A tyrosine on a loop of the target, a YdhG-like domain-containing protein, stood out in the binding site, with acidic and aliphatic side chains of a 71-residue minibinder gathered around it. The binder's second helix covered this loop and the target's N-terminal region, while its first helix ran across neighbouring strands and loops. All structures and binding outcomes described here were computed, and none came from an assay.

Target sequence: MNIKKPTTINEYIGSFPNDVQEILEEIRMTIQKAAPDAKEKISYSMPAFDQNGIVVYFAAFKNHIGLYALPSGHETFKEELSKYKSGKGSVQFPLNEPMPFALITKIVKFRVKENLEKKVKI

Starting binder sequence: GREARLKRLRFLIALQKERIYNAIVAKKDAVEAMGGNPSERDLRILADMERLLPVKKAKLRRLKRAYRRAL

Backbone model:
């Protein structure tokens, strides 16, 4: 059965097994608390938060959560992210380990600050 | 005025270049994260990234054309 393209974060999360839904909801709530003025959206068929531009994306893969904080977010937190598998603009949090909610909070707050500073330059 | 418009266009061009770079990095990272056996959901993510990259590049070309016309 083909999975429908989600149009909301609720629809995206609802397409997963219950244990993954719980993790995704906790991540969503963590981002909401860190970025209370950000807007929820779907981008690239993934949950995303936007405040003067993309703050972060996140998605569930087979064995991990991918958090996409853009290259600038990853570089800023490079040392704290070093224990995780990562790309240039993203990090993988294994589903079989506790989610690092405090670190996610720090990353999201940094990305919001970065976006707001670019707005001031205009 | 003309100088204000040129300044705004230079900023928008730089911003669009950054957005294109971020999109390229996001696609590369997603391919690596999915591994050798991507799900249907994974393939949809990649398809969206591939579809939207040319759109972002076309916007950059339009911004550059607008800048040249304002010179």
């Amino acid at each position: 059965m083909n999975i429908k393209k989600p149009t909301t974060i609720n629809e995206y999360i609802g397409s997963f097994p219950n244990d993954v839904q719980e993790i995704l909801e906790e991540i969503r709530m963590t981002i909401q608390k860190a970025a209370p003025d950000a807007k929820e959206k779907i981008s690239y068929s993934m949950p995303a938060f936007d405040q003067n531009g993309i703050v972060v994306y996140f998605a569930a893969f087979k064995n991990h959560i991918g958090l996409y904080a853009l290259p600038s977010g990853h570089e800023t937190f490079k040392e704290e992210l070093s224990k995780y598998k990562s790309g240039k603009g993203s990090v993988q949090f294994p589903l079989n380990e506790p989610m690092p909610f405090a670190l996610i909070t720090k990353i999201v707050k940094f990305r919001v600050k970065e976006n707001l500073e670019k707005k001031v330059k205009i | 005025g003309r100088e204000a418009r040129l300044k705004r266009l230079r900023f928008l061009i730089a911003l669009q270049k950054e957005r294109i770079y971020n999109a390229i990095v996001a696609k590369k990272d997603a391919v690596e994260a999915m591994g050798g056996n991507p799900s249907e959901r994974d393939l949809r993510i990649l398809a969206d990234m591939e579809r939207l990259l040319p759109v972002k590049k076309a916007k950059l070309r339009r911004l550059k054309r607008a800048y040249r016309r304002a010179l």

That tyrosine was the target's Y44. Each step introduced substitutions into the current lead, the best design up to that point, beginning with the starting binder.

## Step 1: D29Q and D48I

For the D29Q/D48I variant, the predicted strength of binding shrank sharply. The binder's D29 had hydrogen-bonded to the target's backbone from K88 to S90, while its D48 had paired with target K5 and hydrogen-bonded to S45. No reliable complex emerged. Lengthening one aspartate and making the other nonpolar probably disrupted these bonds, although their shares of the loss could not be separated.

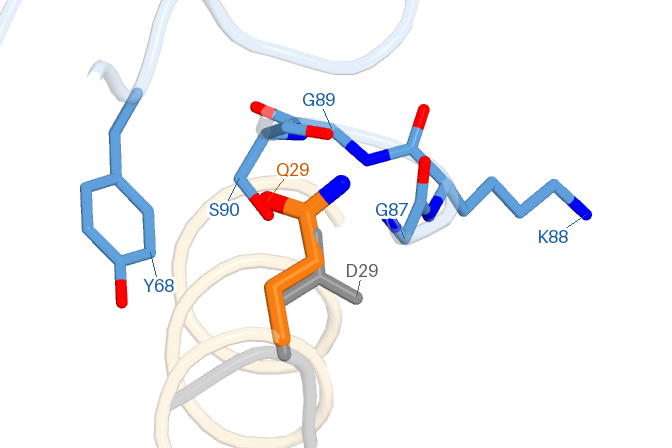
D29Q overlaid on the earlier pose, with the old side chain in gray, the new in orange, and target Y68 and G87 to S90 in blue. These views use one predicted model apiece and draw its polar contacts as dashes; the discussion ignores those that don't recur across predictions.

## Step 2: M34L, R44S and I45Y

After M34L, R44S and I45Y, the binder showed a large loss in computed affinity relative to the current lead. The original residues had met target F61, I3 and K5, and M46, respectively. The variant could not be placed with confidence; serine may have been too short, or tyrosine too bulky.

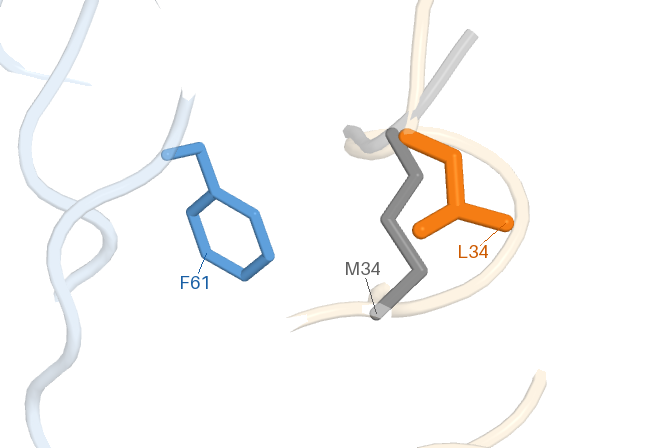
M34L beside target F61, superimposed on the earlier pose.

## Step 3: E18L, D42N and L52F

Carrying E18L, D42N and L52F, the binder was expected to bind far less readily. Its E18 had formed a salt bridge with target K118, which leucine could not replace, while D42 and L52 had rested against target F61 and Y44. Without a dependable model, no single substitution could be blamed.

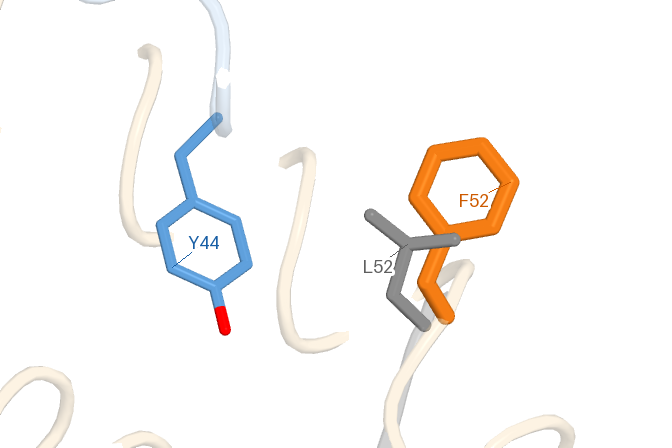
L52F beside target Y44, laid onto the earlier pose.

## Step 4: R44F

For the R44F variant, modelled binding weakened greatly. The binder's arginine had hydrogen-bonded to the backbone of target I3 and lain along K5. Phenylalanine offered no side-chain donor, which may explain why, in this background, no convincing binding mode remained.

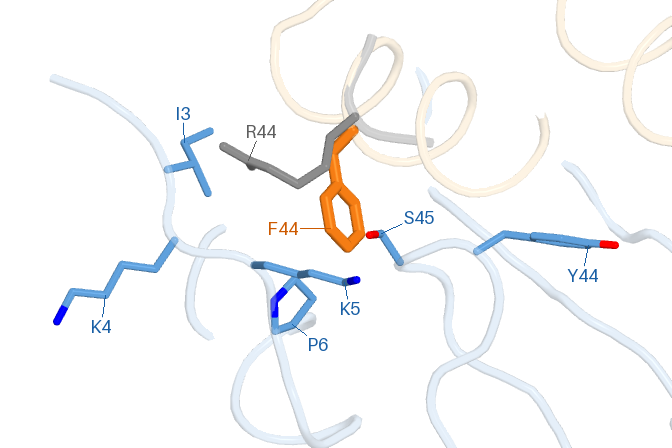
R44F on the earlier pose, near target I3 to P6, Y44 and S45.

## Step 5: N22S, D29N and A33L

After N22S, D29N and A33L, predicted affinity fell far below that of the current lead. The binder's N22 had touched target L70, and its A33 had grazed target H64, Y68 and Q92. The variant's placement was uncertain. Neutralising D29 plausibly weakened its hold on the target's backbone, and leucine may have fitted poorly among polar neighbours.

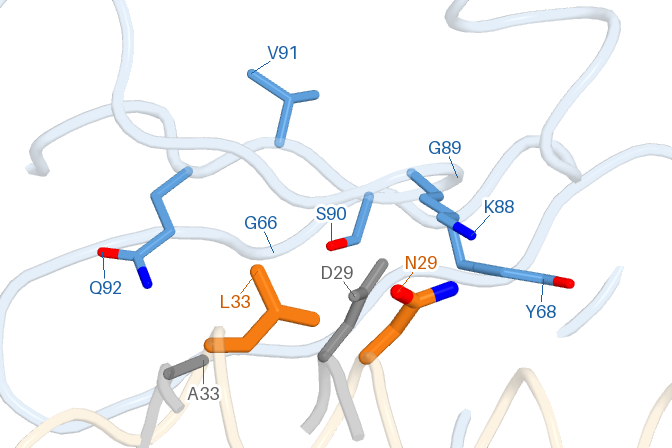
D29N and A33L with target Y68 and K88 to Q92.

## Step 6: A30L and R41M

With A30L and R41M, the binder was predicted to bind less readily. Its R41 had hydrogen-bonded to target S15 and leaned on F16, whereas methionine made no lasting contact. The binder's L30 reached target F61, but its M34 lost that ring, suggesting that one hydrophobic contact had merely displaced another.

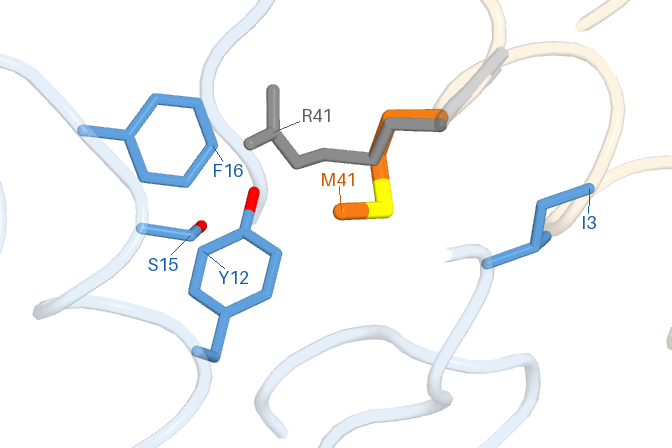
R41M with target I3, Y12, S15 and F16.

## Step 7: Y21K and A33D

For the Y21K/A33D variant, computed binding strength dropped steeply. The binder's Y21 had covered target P71 and hydrogen-bonded to K88, so lysine removed a ring and perhaps brought like charges together. No trustworthy structure was available to show what D33 did, and the starting design remained the current lead.

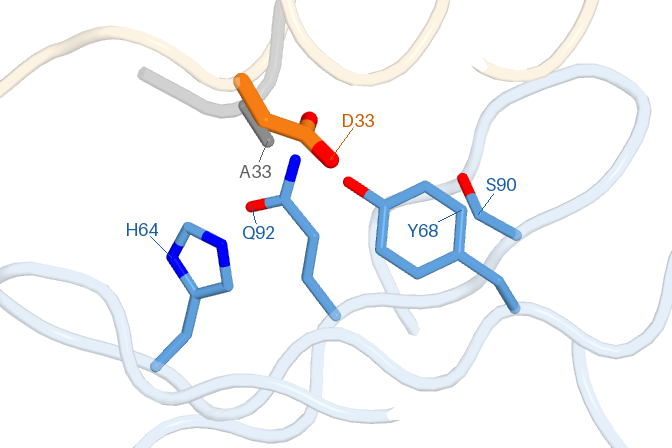
A33D overlaid on the earlier pose, with target H64, Y68, S90 and Q92.

## Step 8: A33D and L52M

After A33D and L52M, the binder showed a gain in predicted affinity over the current lead. Where alanine had scarcely reached, D33 hydrogen-bonded to target H64, Y68 and Q92 and lay against F61. M52 simply kept leucine's contact with target Y44. A carboxylate among polar donors seemed the likelier source of the gain, although it was not tested alone, and this cast suspicion on Y21K in the previous step. Both A33D and L52M were carried forward.

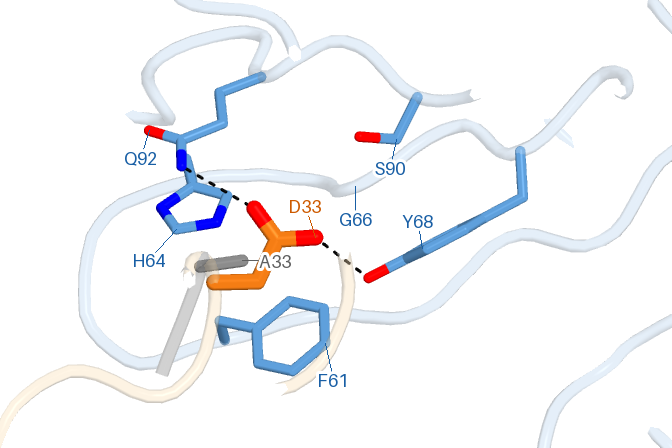
A33D among target F61, H64, Y68 and Q92.

## Step 9: E40Q and R41K

Bearing E40Q and R41K, the binder was expected to bind much less readily. Both new residues touched target I3, and K41 still reached target F16 and the S15 backbone, but arginine's bond to the S15 side chain disappeared. Elsewhere, binder D29, A30 and D48 lost interactions with target K88, Y68 and K5, respectively, suggesting that these conservative substitutions had shifted the wider interface.

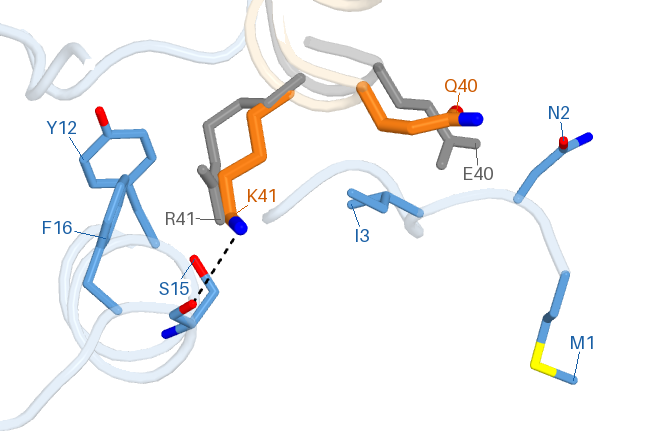
R41K and E40Q with target M1 to I3, Y12, S15 and F16.

## Step 10: N22F

For the N22F variant, the predicted strength of binding shrank drastically. The binder's asparagine had fitted against target L70 and P71. Although these neighbours were hydrophobic, no credible complex formed with phenylalanine, perhaps because the ring lacked room.

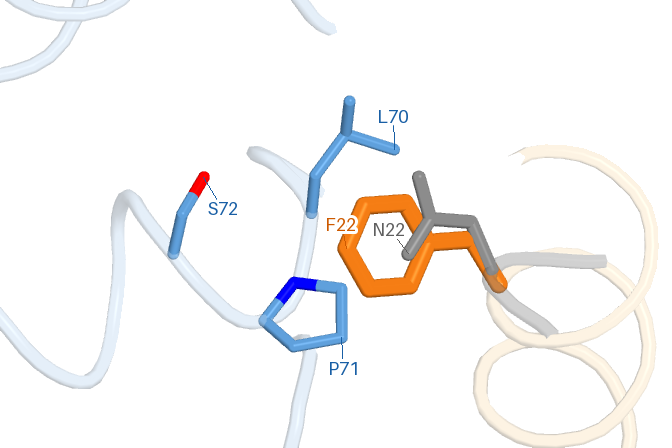
N22F superimposed on the earlier pose, beside target L70, P71 and S72.

## Step 11: I45E

After I45E, the binder suffered a large loss in modelled affinity. Its isoleucine had rested on target M46, and the variant had no well-defined placement. Burying a carboxylate against methionine would probably have cost hydration with little in return.

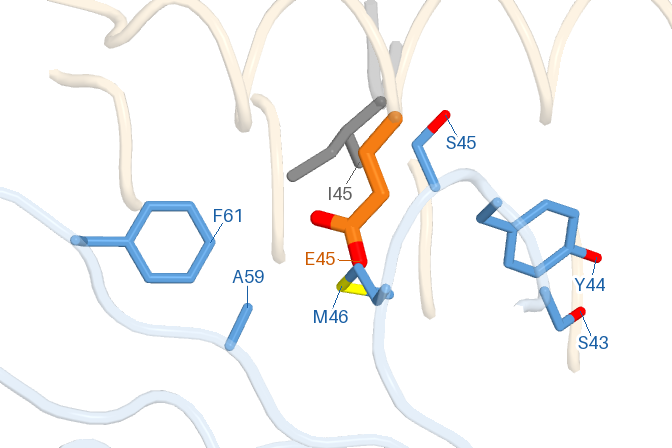
I45E on the earlier pose, with target Y44, S45, M46 and F61.

## Step 12: F11R

With F11R, the binder was predicted to engage the target far less readily. In the current lead, F11 had lain against target V120. Arginine gave up that aromatic surface and may have been repelled by target K118, though the resulting model was too uncertain to confirm this.

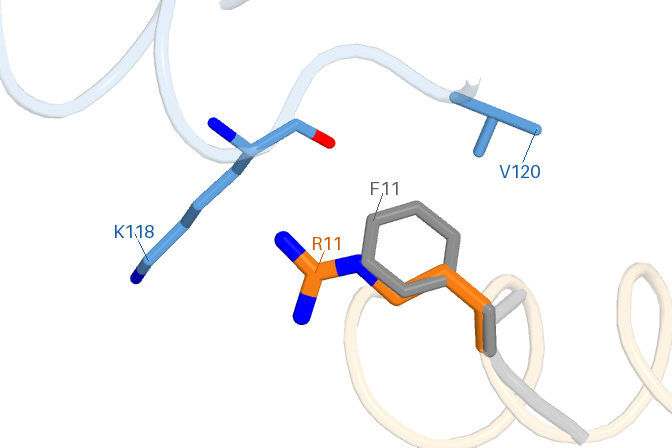
F11R laid onto the earlier pose, near target K118 and V120.

## Step 13: A26L, A30K and E40V

For the A26L/A30K/E40V variant, computed binding weakened. The binder's L26 reached target Y44, Y57 and Y68, and its K30 met target M46 and F61 in place of Y68, while V40 stayed peripheral. Despite some gains elsewhere, binder D33 lost target H64 and binder M34 lost target F61. The longer side chains may have crowded their neighbours out of position.

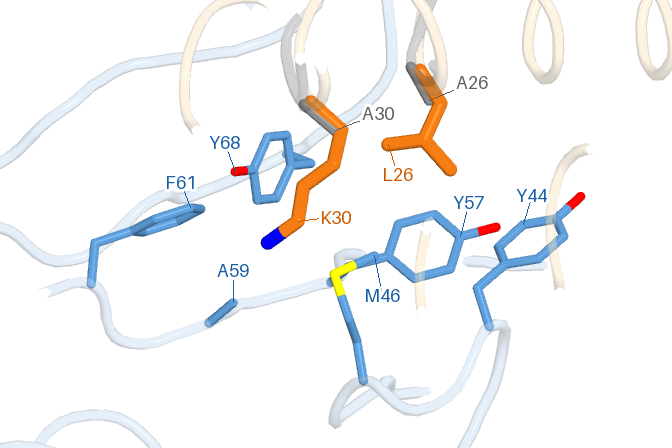
A26L and A30K with target Y44, M46, Y57, F61 and Y68.

## Step 14: N22D

After N22D, the binder gained predicted affinity over the current lead. Aspartate touched target L70 and P71 just as asparagine had, and binder Y21 recovered its hydrogen bond to target K88. Unlike phenylalanine, aspartate preserved the original size, and its charge may have suited the lysine-rich target, but its own contacts did not explain the gain. N22D was retained.

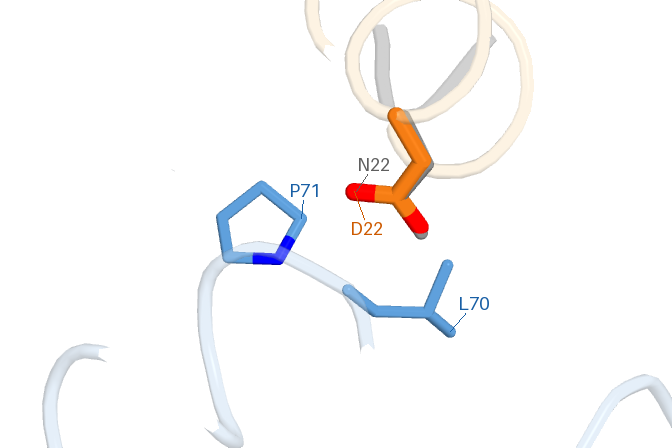
N22D beside target L70 and P71.

## Step 15: I45V and K56F

Carrying I45V and K56F, the binder was expected to bind much less readily. Valine kept contact with target M46 but no longer reached S45, while F56, like the lysine before it, only brushed target Y44. The binder's D33 also lost its bond to target H64. An underfilled space at position 45 was a plausible cause, though K56F could not be excluded.

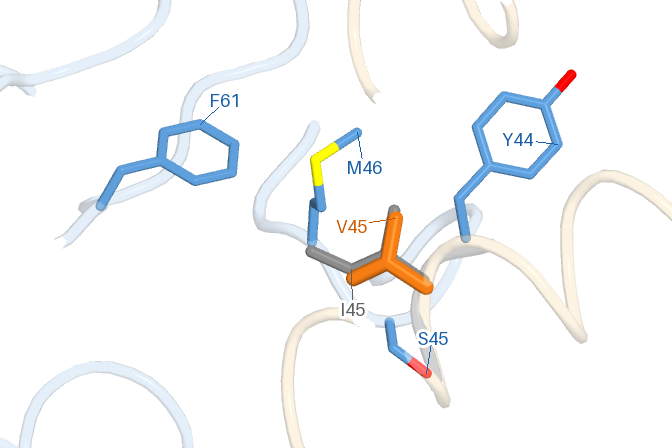
I45V with target Y44, S45, M46 and F61.

## Step 16: I45F

For the I45F variant, modelled binding strength fell sharply. Isoleucine had nestled against target S45 and M46, but phenylalanine yielded no reliable arrangement. Taken with the glutamate, valine and tyrosine variants, this suggested that shape mattered here as well as hydrophobicity.

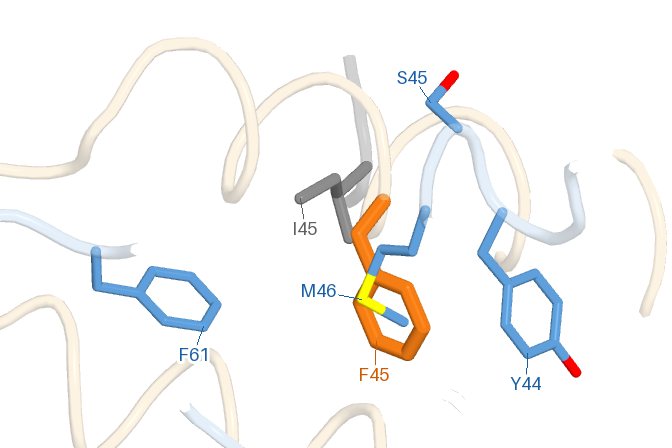
I45F overlaid on the earlier pose, with target Y44, S45, M46 and F61.

## Step 17: A26V, M34F and R44F

After A26V, M34F and R44F, the binder showed a gain in computed affinity over the current lead. Its V26 settled against target Y57 and Y68, and its F34 gave target F61 an aromatic partner. The binder's F44 lay along target I3, K4 and K5, while its E40 now hydrogen-bonded to the I3 backbone, which arginine had previously engaged. Since R44F alone had been strongly disfavoured in step 4, its effect apparently depended on the surrounding sequence, or the other substitutions outweighed it. All three were kept, with none credited individually.

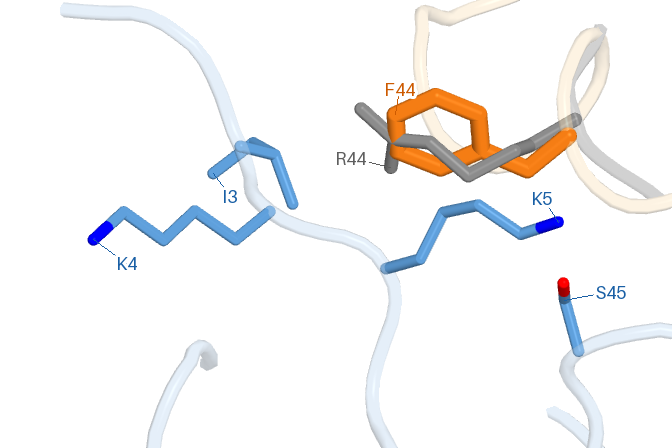
R44F with target I3, K4, K5 and S45.

## The resulting design

The best design overall combined N22D, A26V, A33D, M34F, R44F and L52M, and was predicted to bind far more strongly than the starting binder.

Final binder sequence: GREARLKRLRFLIALQKERIYDAIVVKKDAVEDFGGNPSERDLFILADMERMLPVKKAKLRRLKRAYRRAL

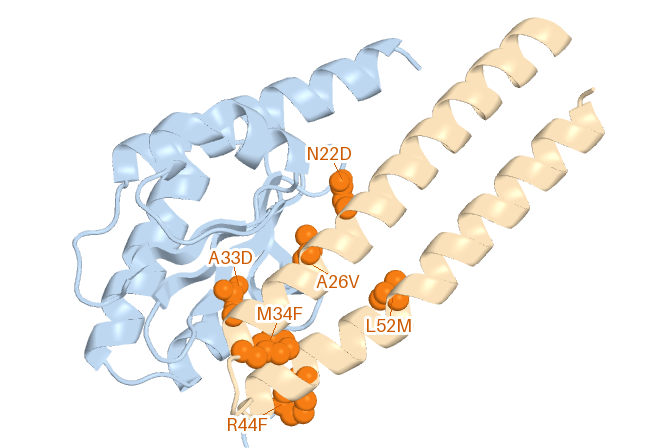
The whole final complex, with the target in pale blue, the binder in pale orange and the side chains that differ from the start as orange spheres.

On the binder's first helix, the predictions favoured short carboxylates facing polar groups: D29 at the target's K88 to S90 backbone, and D33 among target H64, Y68 and Q92. Around them, the best design placed a compact acid at 22, a small branched residue at 26, E18 opposite target K118, and aromatic rings at 11, 21 and 34. On the second helix, they favoured isoleucine at 45 against target M46, arginine at 41 for target S15, and aspartate at 48 for target K5 and S45, with methionines at 49 and 52 covering target Y44.

The clearest things to avoid, each tested alone, were arginine at binder position 11, phenylalanine at 22, and glutamate or phenylalanine at 45. Phenylalanine at 44 was accepted only in the company of other substitutions. Combined changes argued more tentatively against enlarging A30, shortening I45, or replacing Y21, D29, R41 or D48. Overall, the predictions favoured a binder that met this target's hydrogen-bond donors with short acidic side chains and added hydrophobic bulk only where it left neighbouring contacts intact.